The target was a thioredoxin from Psychrosphaera: MKNKTLIALLLSIMATGCNAKSSEFYVGEITGPTILKEFKSFAKHKDDISYSTADLAPLRAVATPVEVKVFFGEWCHDSVREVPRLISLFEQVNNQNIKPTFYALDTAKSDPKDEAIKHSIRKTPTVIVYKDGTELGRFLEFPKTDWANDIAQLIKSAGD

The starting design was a 66-residue minibinder: QQLSQEEIDEVLEIMEELTANEDEPFDPEKNQLYFQLEELIRSQPNGEAEFRRYLQRRLQRQEQQQ

Co-folded model of the target and the binder:
Amino acid sequence: MKNKTLIALLLSIMATGCNAKSSEFYVGEITGPTILKEFKSFAKHKDDISYSTADLAPLRAVATPVEVKVFFGEWCHDSVREVPRLISLFEQVNNQNIKPTFYALDTAKSDPKDEAIKHSIRKTPTVIVYKDGTELGRFLEFPKTDWANDIAQLIKSAGD
Amino acid sequence: QQLSQEEIDEVLEIMEELTANEDEPFDPEKNQLYFQLEELIRSQPNGEAEFRRYLQRRLQRQEQQQ
């Protein structure tokens, strides 16, 4: 680190963060509303993305059952950012054919019921999209473009 | 705390280093530092664009390792 100003800034940041949370994160099934209510660090991201009617329309038009399983970590920085954005997306889409579920993992990306192993989870968040019980595909950590576009494209390419 | 472009790039490199070894056990202090650095970047005048650029680099590196 050659920049004394940046070094001093980083040291100041480290001093203010000396009370890092070390354990006892949630593990297991949890609903989107409960995540937003109980996890303040997640809740502040729910309004990060403004979804237009055009963004929502392809997902609102889904006419067959689709399941979206979201595996995440309360401790995980990508999860803190992306899970609220997903919750907000599905709330605004408000399509009964699309059924999102959320499952929290411990810091080793594991859980007592082996759901992470059963679904081959290696990164968080992992977003898995199913149609008629068949996995269409999955996204790791963050979307390629945005969640609305990426999920809609995956469903479209598989069904039509 | 407005950062120069050089300082922004250095912070983004540190963030990438903090997450480089996915096999290491969870470290609460590194985890907290990452959150603070991400918030610092996103608070900059062009912070969301800088963070999106960072995520695109992460995606490209992941695809190159496949």

The binder's second helix lay against target Trp75, His77, Val80 and Arg81, while its third ran past target Asp78 and the loop from Glu141 to Lys144. Its first helix and the following loop reached the target's N-terminal region, Thr107 and Lys123. Nothing here was made or tested, and all structures and binding effects are predictions.

## Round 1

The binder edits F35M and R52Q were together predicted to be beneficial, and became the baseline. Met35 packed against target His77 and Val80 as Phe35 had, so a flexible hydrophobic chain could replace the ring. Position 52 made no lasting contact either way, and the contacts leave the gain unexplained.

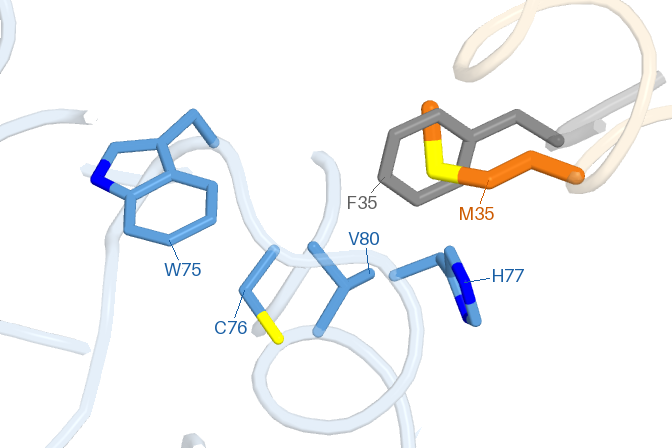
F35M beside target His77 and Val80, with the old side chain gray, the new one orange and target residues blue. Here and below, any dashes link polar atoms that lie close in one sampled model; the text counts only contacts that most of the models share.

## Round 2

L3T with R58V scored far below the baseline. Binder Arg58 had formed salt bridges with target Asp78 and Glu141 while lying against Phe142. Valine kept only the Phe142 contact. Leaving those carboxylates without their partner probably outweighed Thr3's new packing on target Leu6.

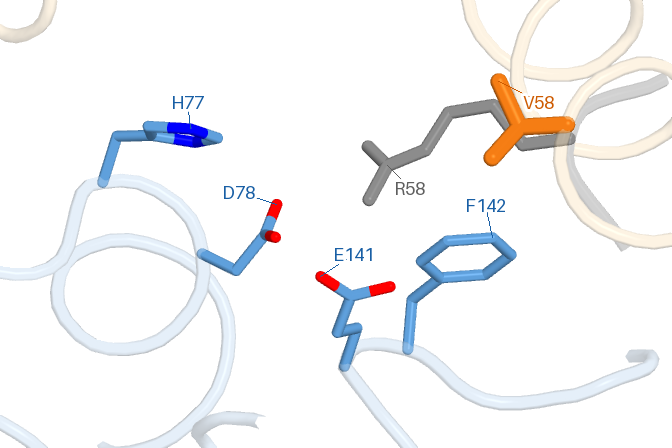
R58V with target Asp78, Glu141 and Phe142.

## Round 3

F26S, E29N, L37I and E39W underperformed badly in silico. Binder Phe26 had rested against target Phe25, Trp75 and Thr107. Serine still touched Trp75 and made a backbone hydrogen bond to Thr107, but offered little nonpolar surface. Trp39 gave up the salt bridge to target Lys44, Asn29 made no lasting contact, and Ile37 met target Leu10. Losing the ring was one plausible cause.

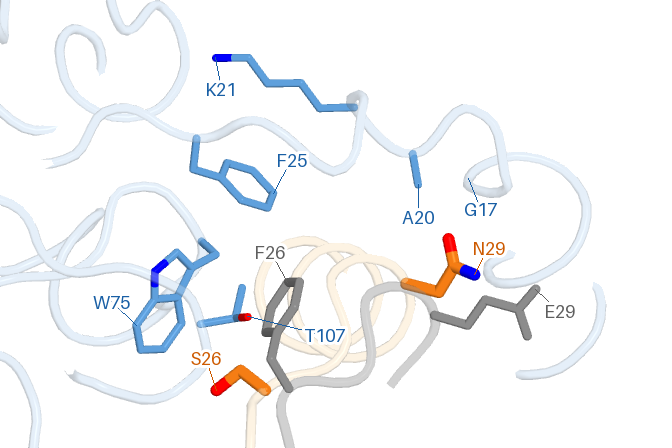
F26S and E29N with target Ala20, Phe25, Trp75 and Thr107.

## Round 4

E7L, Q36D, L37A and L55M were predicted to be deleterious. Binder positions 7 and 36 lost their hold on target Lys2 and Ile13, and Ala37 no longer grazed target Leu10 and Ile13. Met55 preserved the contact with target Phe142, so thinner packing along the target's N-terminal region may have been responsible.

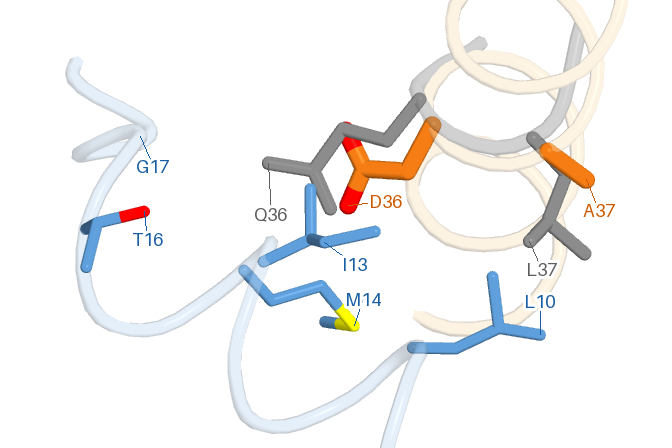
Q36D and L37A with target Leu10, Ile13 and Met14.

## Round 5

The combination F26L, E39K, Q56D and R58Q scored far below the baseline. It could not be placed reliably on the target, so its contacts were unknown. Every edit removed positive charge or an aromatic ring, or introduced a likely clash of charges: binder Lys39 and target Lys44, for example, would be expected to repel. Arg58's salt bridges were again forfeited.

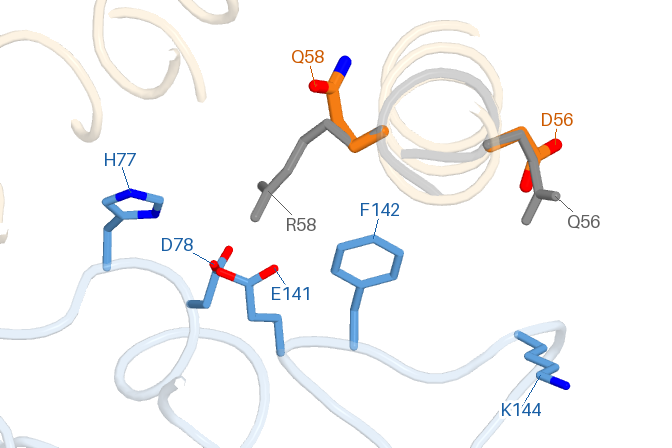
R58Q and Q56D laid onto the earlier design's pose, near target Asp78, Glu141 and Lys144.

## Round 6

A large predicted loss followed F26K and E29F. Binder Lys26, like serine before it, touched target Trp75 and made a backbone hydrogen bond to Thr107, but lost Phe25. Phe29 gained packing on target Met14. The result again suggested that this patch preferred a ring at 26, though position 29 had changed both times.

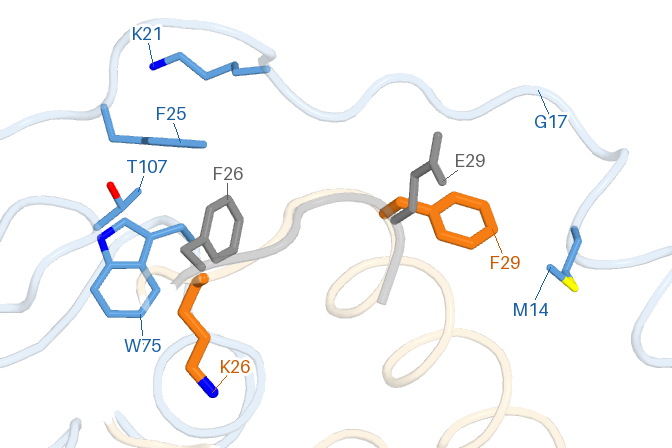
F26K and E29F with target Met14, Phe25, Trp75 and Thr107.

## Round 7

Q1M and F51L underperformed the baseline in silico. Binder Met1 picked up target Leu9, but Leu51 lost the contact that Phe51 had made with target Arg81. An aromatic face suits an arginine side chain, and leucine cannot supply one. The binder's salt bridges to target Lys44 and Asp48 also disappeared.

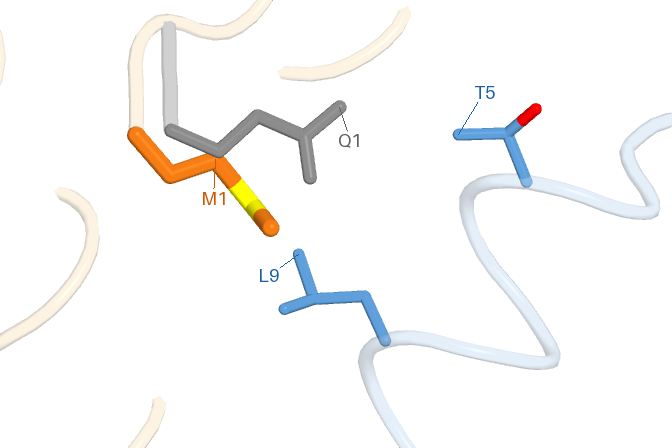
Q1M with target Thr5 and Leu9.

## Round 8

Q2I, R53Q, Y54H and Q62R scored above the baseline and were all carried forward. Only position 62 made lasting target contact. Glutamine had hydrogen-bonded to target Glu141; arginine formed a salt bridge with it, packed against Leu140 and hydrogen-bonded to that residue's backbone. A long cation suited this acidic spot and was the likeliest contributor, although it was not tested alone.

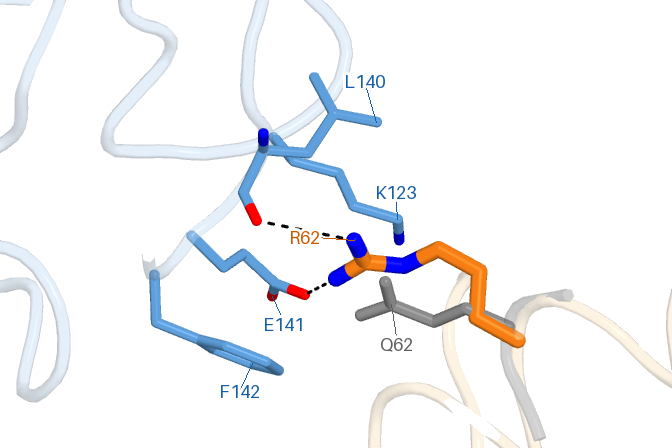
Q62R with target Leu140, Glu141 and Phe142.

## Round 9

Q36V, E38D, L59R and E63Q were predicted to be strongly deleterious. Binder Val36 lost target Met14, and Gln63 lost a glancing contact with target Lys144. Asp38 kept the salt bridge to target Arg81, while Arg59 retained Phe142 and Lys144 and added a hydrogen bond to the Pro143 backbone. Placing more positive charge beside Lys144 may have hurt, but the contacts hardly explain so large a drop.

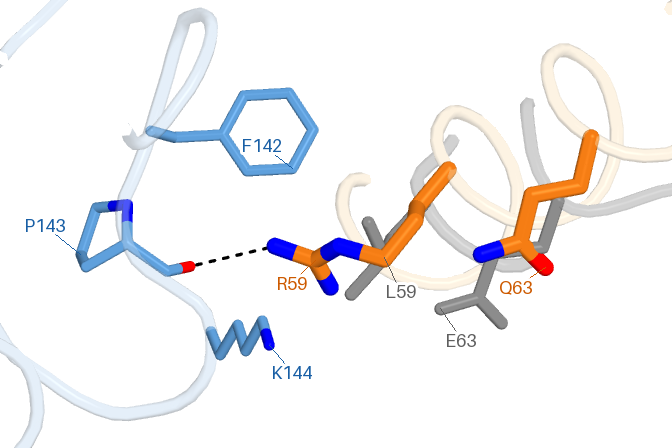
L59R and E63Q with target Phe142, Pro143 and Lys144.

## Round 10

With Q32E and Y34H, the design scored below the baseline. Binder Glu32 gained contact with target Gly17 and Ala20, and His34 added a hydrogen bond to target His77, against which Tyr34 had only packed. A smaller ring, or a charge on a nonpolar surface, might have offset these gains, but the cause was unclear.

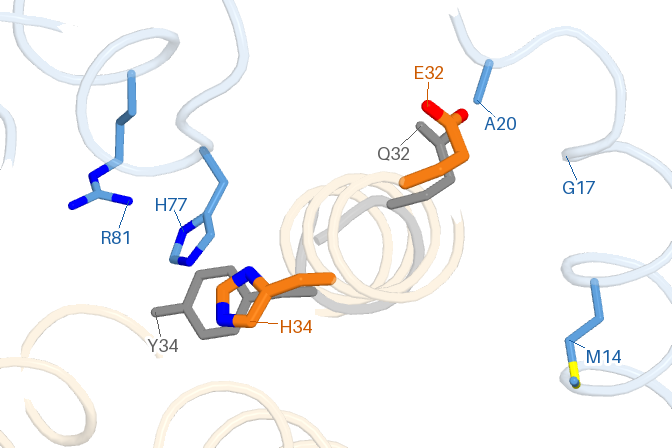
Q32E and Y34H with target Gly17, Ala20 and His77.

## Round 11

E22D and Q53R were predicted to be neutral, and the baseline stayed. The shorter binder Asp22 stopped packing against target Lys123 but kept the salt bridge, suggesting that charge mattered more than length. Restored Arg53 made no lasting contact.

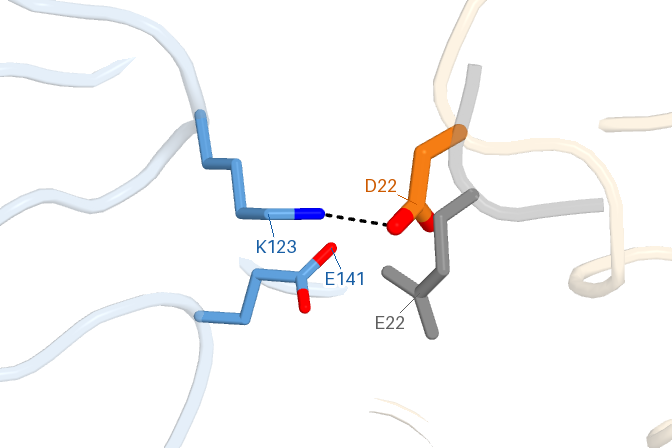
E22D with target Lys123 and Glu141.

## Round 12

L3Q, Q36L, Q56W and R58H underperformed by a wide margin in silico. Binder His58 kept target Phe142 but, being shorter and mostly uncharged, lost the salt bridges to Asp78 and Glu141, as valine had. Trp56 dropped the hydrogen bond to the target Lys144 backbone. Leu36 shifted from target Met14 to Ile13, and position 3 remained unengaged.

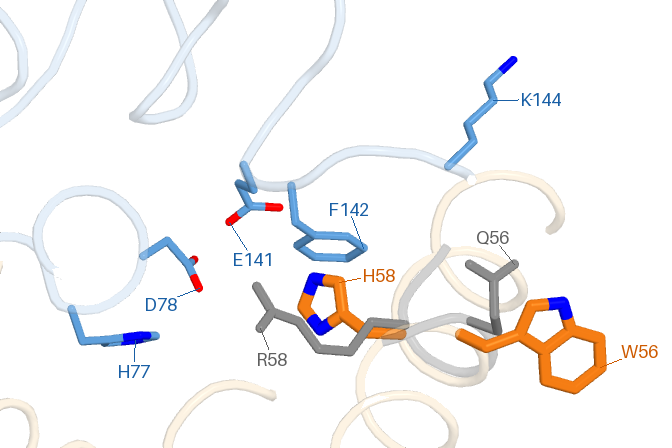
R58H and Q56W with target Asp78, Glu141, Phe142 and Lys144.

## Round 13

The set E7H, E22Y, N31F and F51Y scored far below the baseline. Binder Asn31 had hydrogen-bonded to the backbone of target Trp75 and His77; phenylalanine packed more widely there but could not satisfy those polar groups. Tyr22 lost the salt bridge to target Lys123, and His7 left target Asn3. Tyr51 added a hydrogen bond to target Arg81. Trading polar pairings for bulk probably contributed.

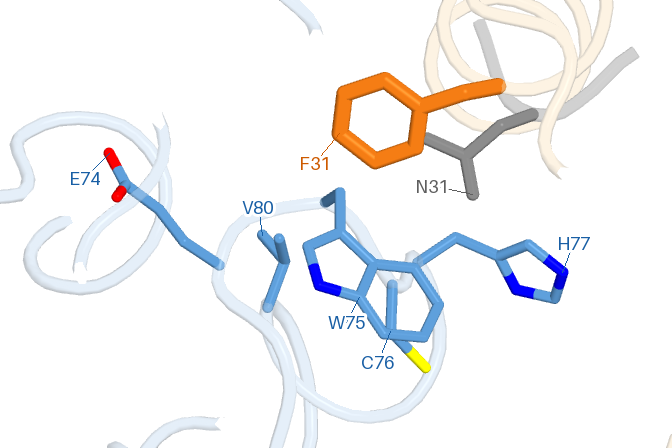
N31F with target Trp75, Cys76, His77 and Val80.

## Round 14

Together, F26Y, E39G, L59G and R62K were predicted to be neutral and were not kept. Binder Tyr26 packed on target Phe25, Trp75 and Thr107 and hydrogen-bonded to the Lys21 backbone. Lys62 retained the polar links to target Leu140 and Glu141. The glycines shed the salt bridge to target Lys44 and most packing around Phe142 and Lys144, so those contacts were apparently dispensable or compensated.

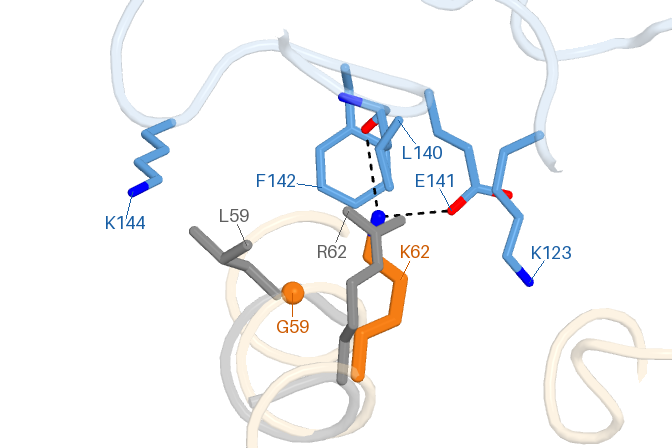
R62K and L59G with target Leu140, Glu141, Phe142 and Lys144.

## Round 15

Y34F and E38I were predicted to be strongly deleterious, and no reliable binding arrangement emerged. Binder Tyr34 had lain against target His77, and Glu38 had paired with target Arg81. Isoleucine cannot balance that charge, making it the likelier culprit, though the lost tyrosine hydroxyl could also have mattered.

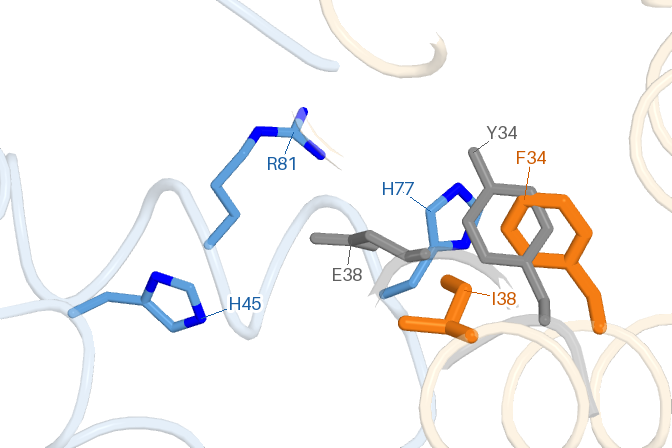
Y34F and E38I with target His45, His77 and Arg81.

## Round 16

F26Y paired with F51Y scored below the baseline. Both binder rings kept their packing and added hydrogen bonds, Tyr26 to the target Lys21 backbone and Tyr51 to target Arg81, so the contacts did not explain the loss. Tyr26 had appeared in a neutral variant and Tyr51 only in poorer ones, which cast more suspicion on Tyr51.

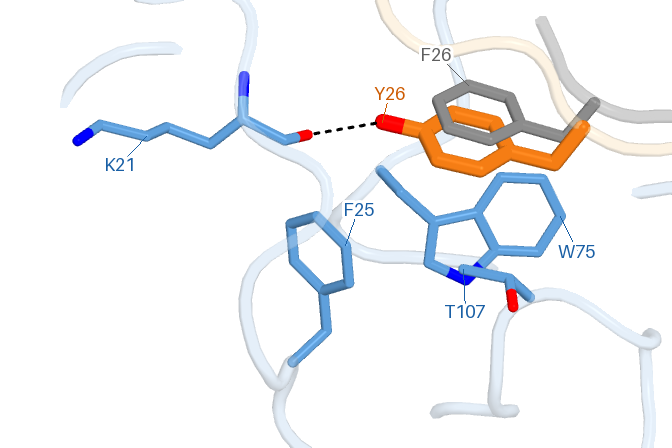
F26Y with target Lys21, Phe25, Trp75 and Thr107.

## What the predictions favor

The best design came from round 8 and carried Q2I, F35M, R52Q, R53Q, Y54H and Q62R. It far outperformed the start in silico, with a confidently modelled interface: QILSQEEIDEVLEIMEELTANEDEPFDPEKNQLYMQLEELIRSQPNGEAEFQQHLQRRLQRREQQQ

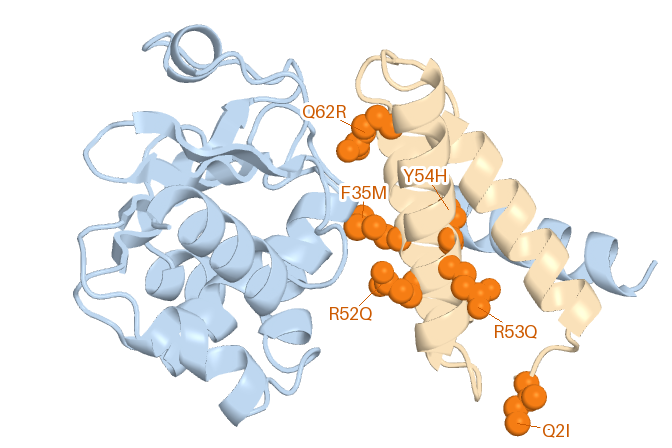
The final complex, with the target pale blue, the binder pale orange and side chains that differ from the start as orange spheres.

Because edits always came in groups, each preference is an inference. The predictions favor arginine at binder position 58, bridging target Asp78 and Glu141, and a long cation at 62 beside Leu140 and Glu141. They favor glutamate at binder 38 for target Arg81, and either acid at 22 for target Lys123.

Around target Trp75, His77 and Val80, the favored binder residues are an aromatic at 26, a hydrogen-bonding asparagine at 31, tyrosine at 34 and methionine at 35. Phenylalanine at 51 suits target Arg81, while binder Gln36 and Leu55 cover target Met14 and Phe142.

The changes to avoid are removing the charge at binder 38 or 58, losing the ring at 26, and replacing Asn31 with nonpolar bulk. Extra hydrogen bonds or packing did not by themselves assure better predicted binding.